Q: How does a small helical binder grip a surface where leucine, alanine and proline lie among charged side chains and exposed backbone? It has to cover the greasy parts without stranding polar groups away from water. The target here is a bacterial oxidoreductase, and the binder has 70 residues.

Target: MPNIIKQGQVRPDDWNLLRQDENGQLPETAAGGNVIVPLSDWLERRAFWRSHAARVGVWLGPDDEPARLLADLPELELIAVDFPAFTDGRGYSHARLLRERYGYRGELRAIGDVWQDLLHSMAQVGFDAFAIKDGKTLESSLDGFNTFSENYQATVLNPLPLFRRRVTSP

Starting binder: GALEELVRLMEEAGAEEATEAVAEALRRLGDEDAVKKLLEIFKGIESLENRREATRILAEQLGERLRALQ

Backbone model:
Amino acid sequence: MPNIIKQGQVRPDDWNLLRQDENGQLPETAAGGNVIVPLSDWLERRAFWRSHAARVGVWLGPDDEPARLLADLPELELIAVDFPAFTDGRGYSHARLLRERYGYRGELRAIGDVWQDLLHSMAQVGFDAFAIKDGKTLESSLDGFNTFSENYQATVLNPLPLFRRRVTSP
Amino acid sequence: GALEELVRLMEEAGAEEATEAVAEALRRLGDEDAVKKLLEIFKGIESLENRREATRILAEQLGERLRALQ
Repeated sequence: MPNIIKQGQVRPDDWNLLRQDENGQLPETAAGGNVIVPLSDWLERRAFWRSHAARVGVWLGPDDEPARLLADLPELELIAVDFPAFTDGRGYSHARLLRERYGYRGELRAIGDVWQDLLHSMAQVGFDAFAIKDGKTLESSLDGFNTFSENYQATVLNPLPLFRRRVTSP
Repeated sequence: GALEELVRLMEEAGAEEATEAVAEALRRLGDEDAVKKLLEIFKGIESLENRREATRILAEQLGERLRALQ
């Protein structure tokens, strides 16, 4: 099972990321599993995923529009944002829109070309889960994240201790 | 309850036609849990302009869902 960084800890990732093959098709079954499906497939086949998957999340590519999910946000416990290259900035805009403009409060996961150096910047726009790319150890990536996580909790999830604290963001 | 409170938030943003469409769609769809979650989502939208735009988008998307059921 691959691993994910959440809440400053390395955890098993029990979600299956589904990507279209060269013909634009997804694996027909991920029966009984938790799946993250592309936006385009979700928009066409919501009913299929609701009845077929144990849990369903949606991932957005750089050219996908987060606004397409607004009516779906109540049921989506996980949205992932794909970074085809670590230099691609469009995913930061997607995350900011989801958190600030559309009020999304579920898990917001960075996937694709995600590197330890980027975790701080990604958390600043609202990402709270990270699929670190490649064969380096997640522990070395976590060392950078743990330093960041202390600052992140003070600024984003638990903004300064006194006044405008958000109630449900532990 | 939650639908009435959501409607008030949307009306504060000045999106009266879209608000009516959203309210009608949510009544017909009948998903009380979705209404409660939408209320929490809209409470998190800080500016009235963003709330108005979200209301318009929501009205469009829920309208599509209703047409698909008919």

A: We can compare each mutant with the parent, meaning the best design so far. All structures and outcomes here are computed predictions, with no measurements behind them.

Q: Binder loop residue Glu46 has no steady target contact. Imagine a mutant differing only by Glu46→Ala. How does its affinity compare?

A: Predicted affinity is far lower, and no reliable binding pose emerges. The contacts don't explain why.

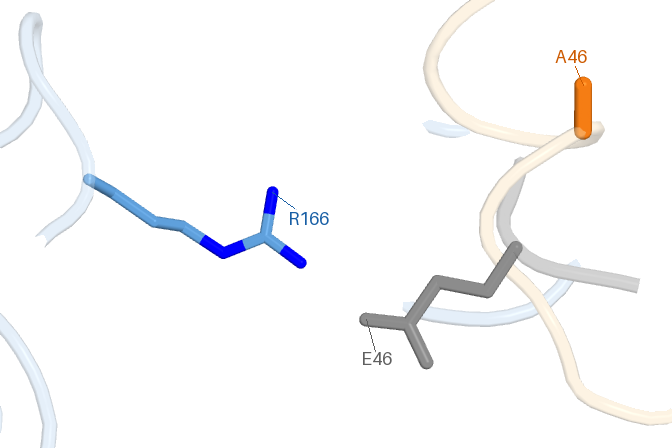
Glu46→Ala overlaid on the parent's pose near target Arg166, with the old side chain gray, the new orange and target residues blue. Throughout, dashed lines are the polar contacts of just the one model drawn; the text goes by what most predictions agree on, which may be fewer bonds.

Q: Lys37, in the binder's third helix, rests on target Pro74 and hydrogen-bonds to its backbone. Is it true that Lys37→Met impairs recognition?

A: True, predicted recognition suffers badly, leaving the binder's placement uncertain. Methionine keeps a long chain but lacks the charged amine, which may matter here.

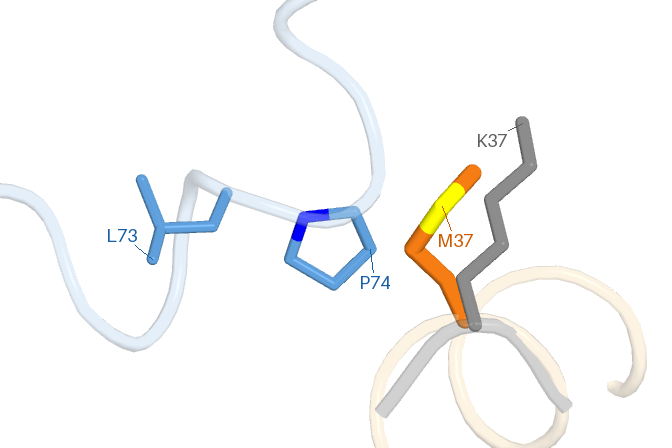
Lys37→Met overlaid on the parent's pose, beside target Leu73 and Pro74.

Q: Ile57, in the binder's fourth helix, touches target Leu70. Is Ile57→Phe good or bad for binding?

A: Very bad, by prediction, with no convincing docked arrangement. The ring is probably too bulky for the space.

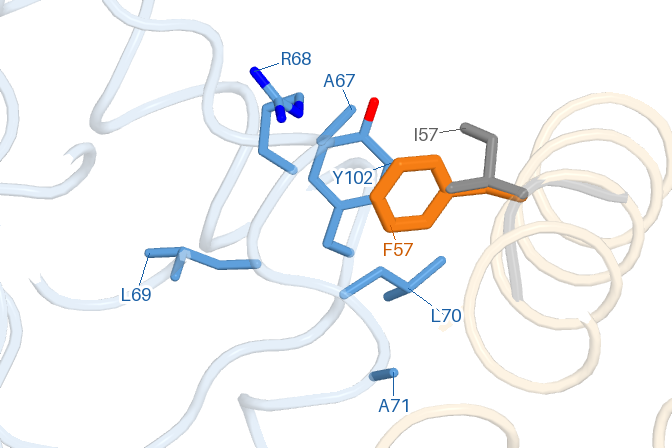
Ile57→Phe overlaid on the parent's pose, near target Leu70 and Tyr102.

Q: Leu38, in the binder's third helix, leans on target Pro74. What's the verdict on Leu38→Tyr?

A: Favorable: much stronger predicted binding, so this becomes the parent. Tyrosine keeps the Pro74 contact, reaches target Ala71 and hydrogen-bonds to its backbone. A ring tipped with a hydroxyl seems to suit a nonpolar patch edged by exposed backbone. Elsewhere, binder Ile45 now meets target Arg101, binder Ile57 meets target Tyr102, and binder Glu46 approaches the like-charged target Glu100.

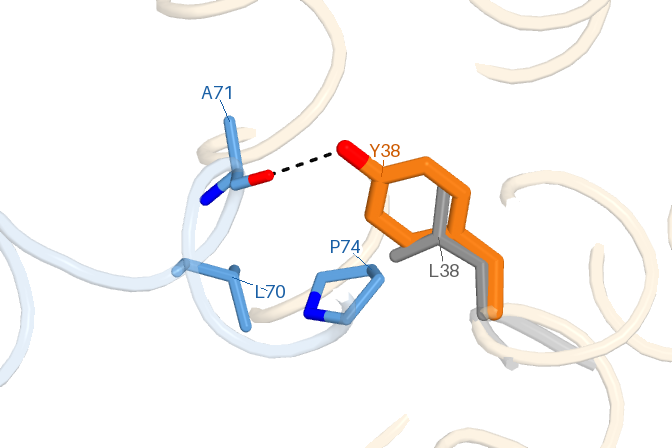
Leu38→Tyr with target Leu70, Ala71 and Pro74.

Q: Asn50, in the binder's fourth helix, lies against target Arg101 and hydrogen-bonds to it. How does affinity compare after Asn50→Gly?

A: It is expected to be far below the parent's, and the pose is unresolved. Glycine removes the bonding side chain and may also loosen the helix.

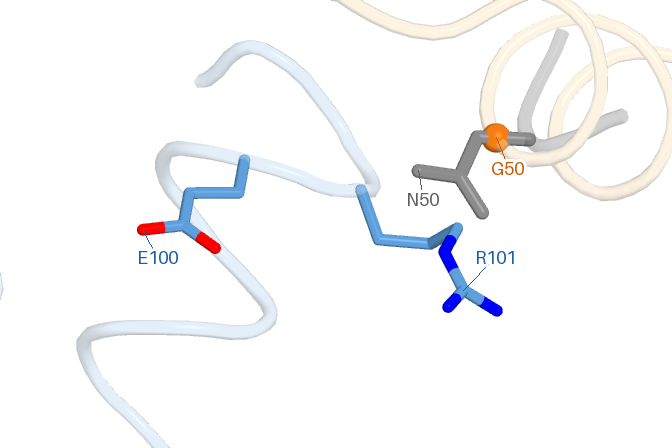
Asn50→Gly with target Glu100 and Arg101.

Q: Leu58, on the same binder helix, covers target Ala71. Would Leu58→Val impair recognition?

A: Yes, severely in the prediction, which gives no dependable placement. Valine likely falls short of the small alanine, and it is less comfortable in a helix.

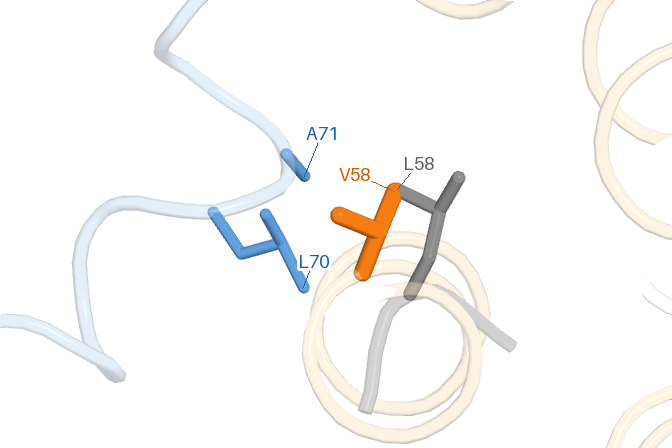
Leu58→Val overlaid on the parent's pose, beside target Leu70 and Ala71.

Q: Binder Glu46 now sits near target Glu100, acid beside acid. Good or bad: Glu46→Lys?

A: Very bad for predicted binding, and the mutant finds no clear pose. Reversing the charge looks attractive, but that one pairing evidently doesn't capture what the glutamate contributes.

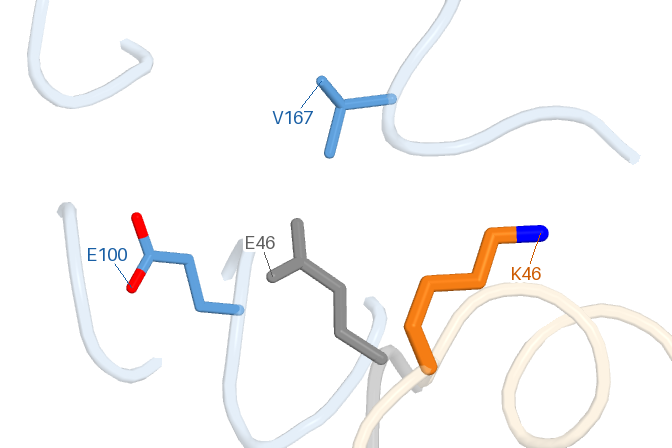
Glu46→Lys overlaid on the parent's pose, near target Glu100 and Val167.

Q: Gly44, in the binder's third helix, only grazes target Arg99 and Gly103. What's the verdict on Gly44→Asn?

A: Favorable: modelled binding is stronger, and Asn44 joins Tyr38 in the parent. It hydrogen-bonds to the backbone of target Gly103 and rests against both that residue and target Arg105, probably anchoring this edge of the interface. The close approach of like charges between binder Glu46 and target Glu100 also disappears.

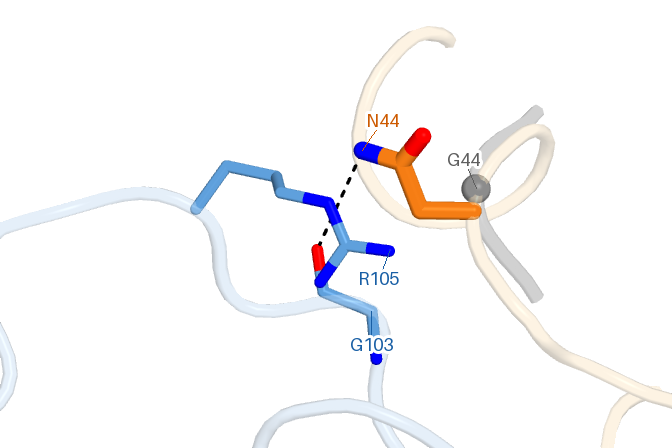
Gly44→Asn with target Gly103 and Arg105.

Q: Ala54, in the binder's fourth helix, lightly brushes target Leu70, Arg101 and Tyr102. Imagine Ala54→Lys alone. What happens to affinity?

A: Computed affinity drops steeply, with no trustworthy pose. Light contact need not mean spare room, and a long, charged chain may be crowded here.

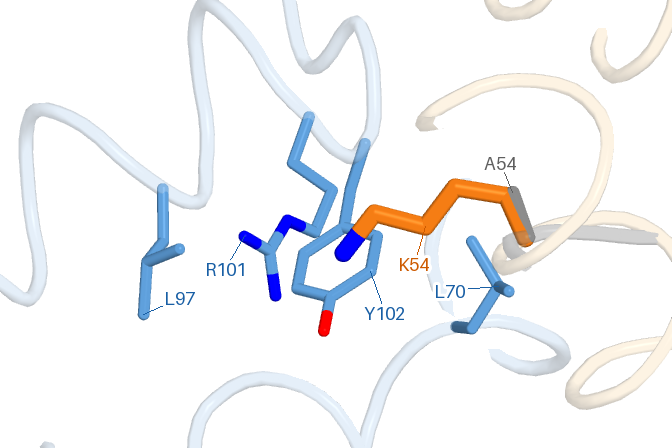
Ala54→Lys overlaid on the parent's pose, among target Leu70, Leu97, Arg101 and Tyr102.

Q: Leu9, in the binder's first helix, makes no lasting target contact. Leu9→Ile impairs recognition: true?

A: Not true; predicted recognition stays about steady, and the parent keeps leucine. Isoleucine doesn't engage the target either, so this conservative swap probably goes unnoticed at the interface.

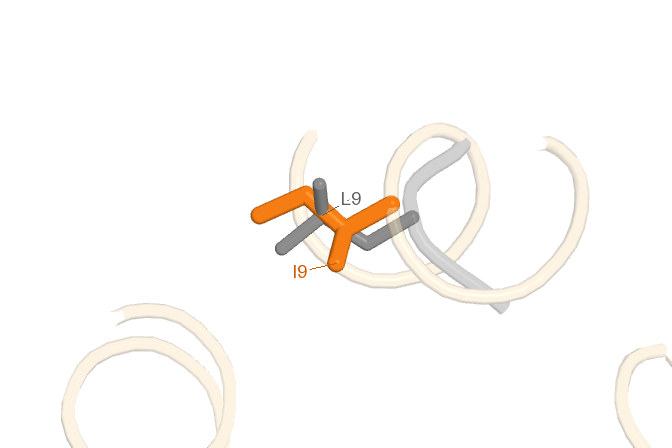
Leu9→Ile, with no target residue near enough to draw.

Q: Binder loop residue Ile45 nestles against target Arg101 and Tyr102. Is Ile45→Leu good or bad?

A: Very bad in the prediction, which settles on no firm arrangement. The two side chains are isomers, so the fit seems to depend on where the chain branches.

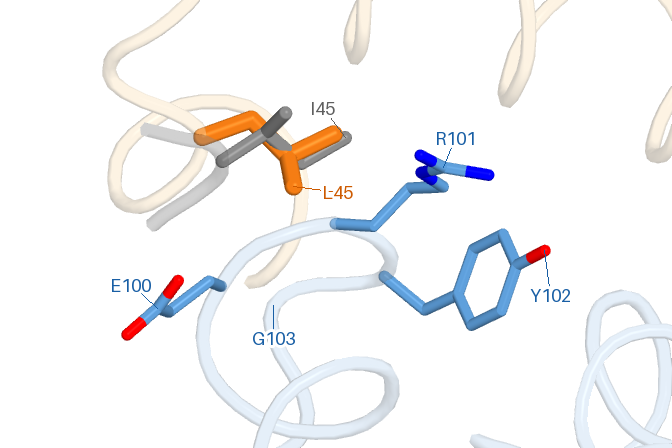
Ile45→Leu overlaid on the parent's pose, near target Arg101 and Tyr102.

Q: Ile41, in the binder's third helix, presses against target Leu73, Pro74 and Gly103. What's the verdict on Ile41→Asn?

A: Unfavorable: much weaker predicted binding. Asparagine only skims those residues and target Tyr102. A polar amide is likely a poor filler for this nonpolar spot.

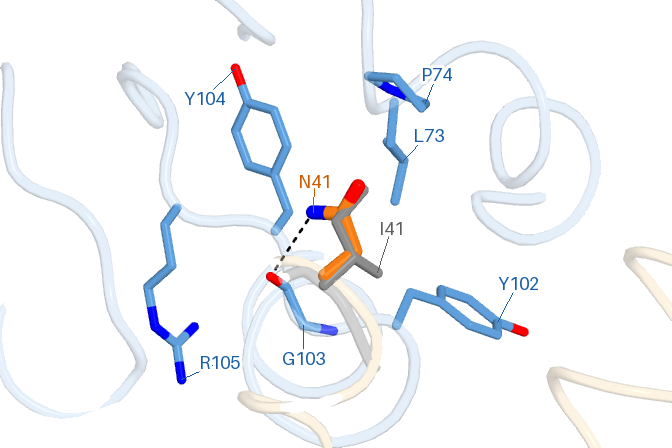
Ile41→Asn with target Leu73, Pro74, Tyr102 and Gly103.

Q: In the present parent, binder Glu46 touches target Glu100, and their backbones hydrogen-bond. How does affinity compare with Glu46→Lys in this setting?

A: It is predicted to be far lower. Lysine holds no steady contact and the binder shifts, losing the hydrogen bonds from its Asn44 to target Gly103 and its Gln61 to target Leu70. Glutamate may help position the loop, so even a backbone bond could depend on the side chain.

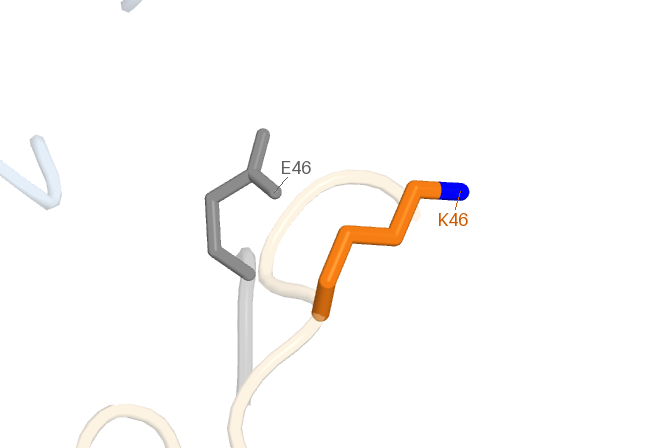
Glu46→Lys with the parent overlaid on the new pose and no target residue near enough to draw.

Q: Binder Lys37 now simply rests on target Pro74. Would Lys37→Val impair recognition?

A: Yes, modelled recognition is greatly impaired, and the docking is uncertain. Since methionine also fares poorly, a nonpolar side chain alone appears insufficient.

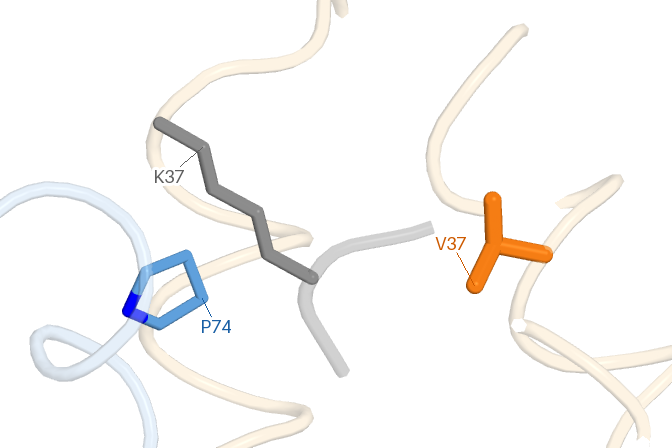
Lys37→Val overlaid on the parent's pose, beside target Pro74.

Q: Binder Asn44 bonds to the backbone of target Gly103 and touches target Arg105. Good or bad: Asn44→Arg?

A: Very bad for expected binding. Arginine still touches Arg105, but the backbone bond goes and the pose shifts, moving binder Arg65 away from the like-charged target Arg50. That relief apparently can't offset losing the bond and putting a positive charge beside Arg105.

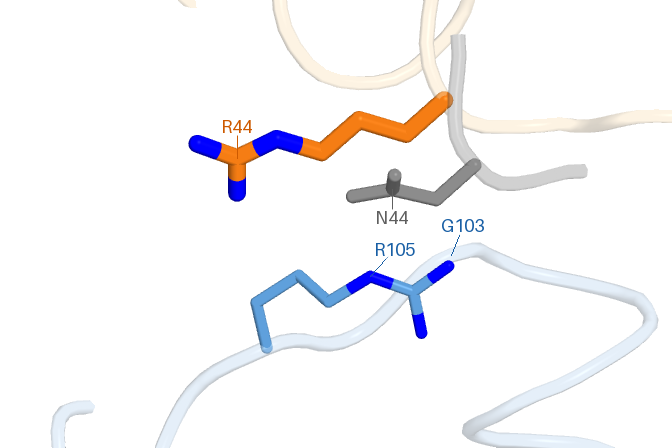
Asn44→Arg with target Gly103 and Arg105.

Q: Starting from those same contacts with target Gly103 and Arg105, what's the verdict on Asn44→Asp?

A: Unfavorable: computed binding is much weaker. Aspartate forms a salt bridge with Arg105, yet loses the Gly103 bond. It closely matches asparagine in shape but cannot donate a hydrogen bond, which suggests that the donor matters more than the charge pair.

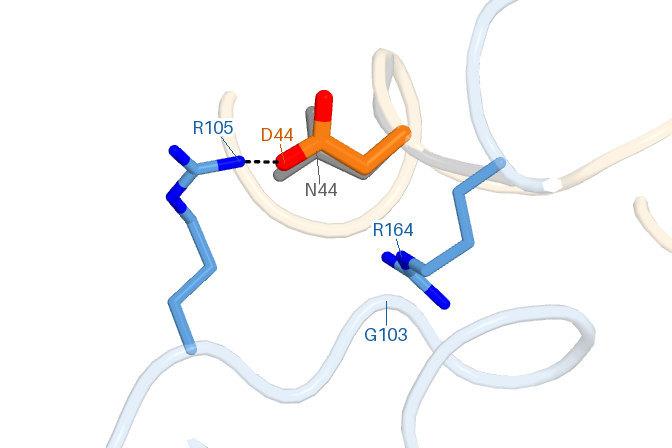
Asn44→Asp with the parent overlaid on the new pose, near target Gly103, Arg105 and Arg164.

Q: Imagine Asn44→Phe, replacing the amide beside target Gly103 and Arg105 with a ring. How does affinity compare?

A: Far lower, by prediction. The binder adopts a different pose, with phenylalanine against target Thr87, Gly89, Tyr92 and Leu118. The ring cannot supply the backbone bond and may favor another greasy patch.

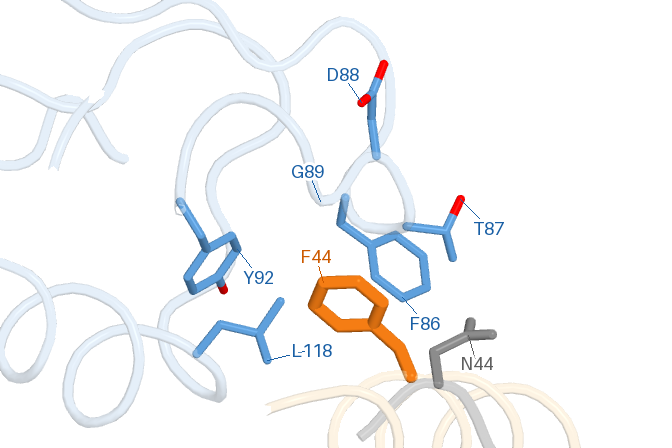
Asn44→Phe with the parent overlaid on the new pose, near target Thr87, Gly89, Tyr92 and Leu118.

Q: Gln61, in the binder's fourth helix, hydrogen-bonds to the target backbone at Ala67, Leu70 and Ala71, and lies against Ala71. Is it true that Gln61→Ser impairs recognition?

A: True, predicted recognition falls sharply, with no well-defined complex. Serine is polar too, but probably too short to reach that backbone.

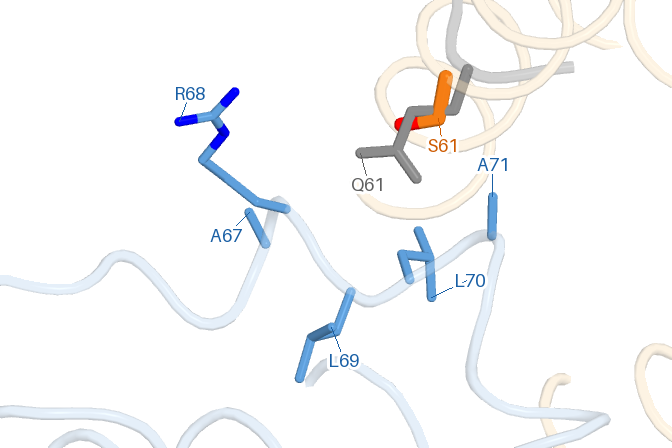
Gln61→Ser with target Ala67 through Ala71.

Q: Binder Glu46 has its contact and backbone bond with target Glu100. Is Glu46→His good or bad?

A: Very bad for modelled binding, and no credible pose results. Alanine, lysine and histidine all remove the negative charge, which may be what matters, though the contacts don't show how.

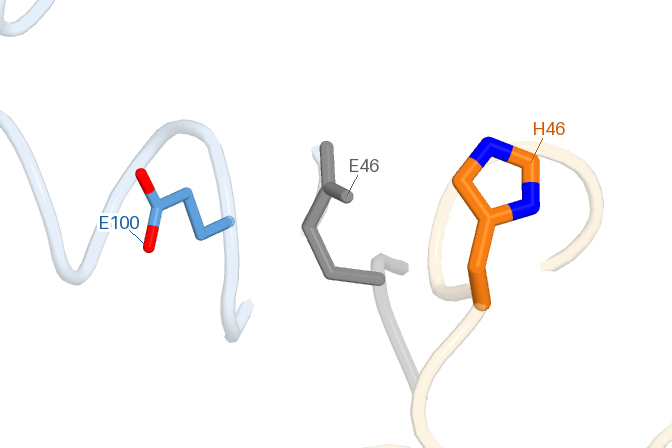
Glu46→His overlaid on the parent's pose, beside target Glu100.

Q: Which design comes out best overall?

A: The one carrying Leu38→Tyr + Gly44→Asn. It is predicted to bind far better than the start, with a confidently modelled interface.

Final binder: GALEELVRLMEEAGAEEATEAVAEALRRLGDEDAVKKYLEIFKNIESLENRREATRILAEQLGERLRALQ

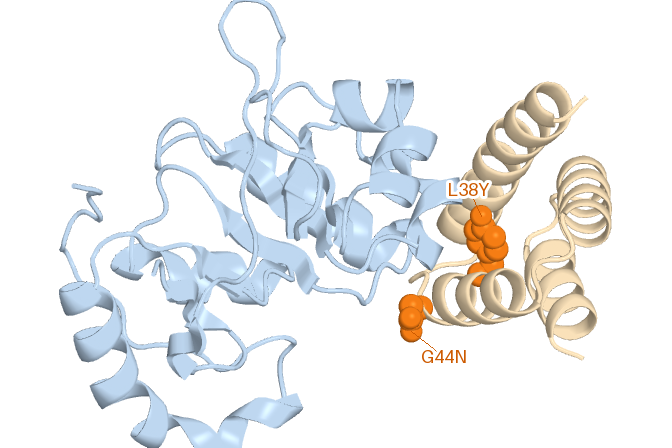
The whole final complex, with the target pale blue, the binder pale orange and the side chains changed by Leu38→Tyr + Gly44→Asn as orange spheres.

Q: So what does this target want from a binder?

A: The predictions favor closely fitted nonpolar contacts combined with hydrogen bonds to the target's backbone. Binder Ile41 covers target Leu73 and Pro74, Ile45 meets target Arg101 and Tyr102, Ile57 meets target Leu70 and Tyr102, and Leu58 covers target Ala71. Binder position 54 does better as a small alanine than as lysine.

The backbone bonds call for donors with enough reach: binder Tyr38 to target Ala71, Asn44 to target Gly103, and Gln61 to target Ala67, Leu70 and Ala71. The predictions also favor keeping binder Lys37 against target Pro74, Asn50 bonded to target Arg101, and Glu46 in the binder's loop. Binder Arg65 forms a salt bridge with target Asp72 while lying near target Arg46 and Arg50, but no mutant tests its worth.

They disfavor adding bulk at binder positions 54 and 57, shortening side chains at 50, 58 and 61, making 41 polar, or moving the branch at 45. Avoid choosing swaps by charge pairing alone: both Glu46→Lys and Asn44→Asp look complementary to a nearby target residue, yet both are predicted to bind far more weakly.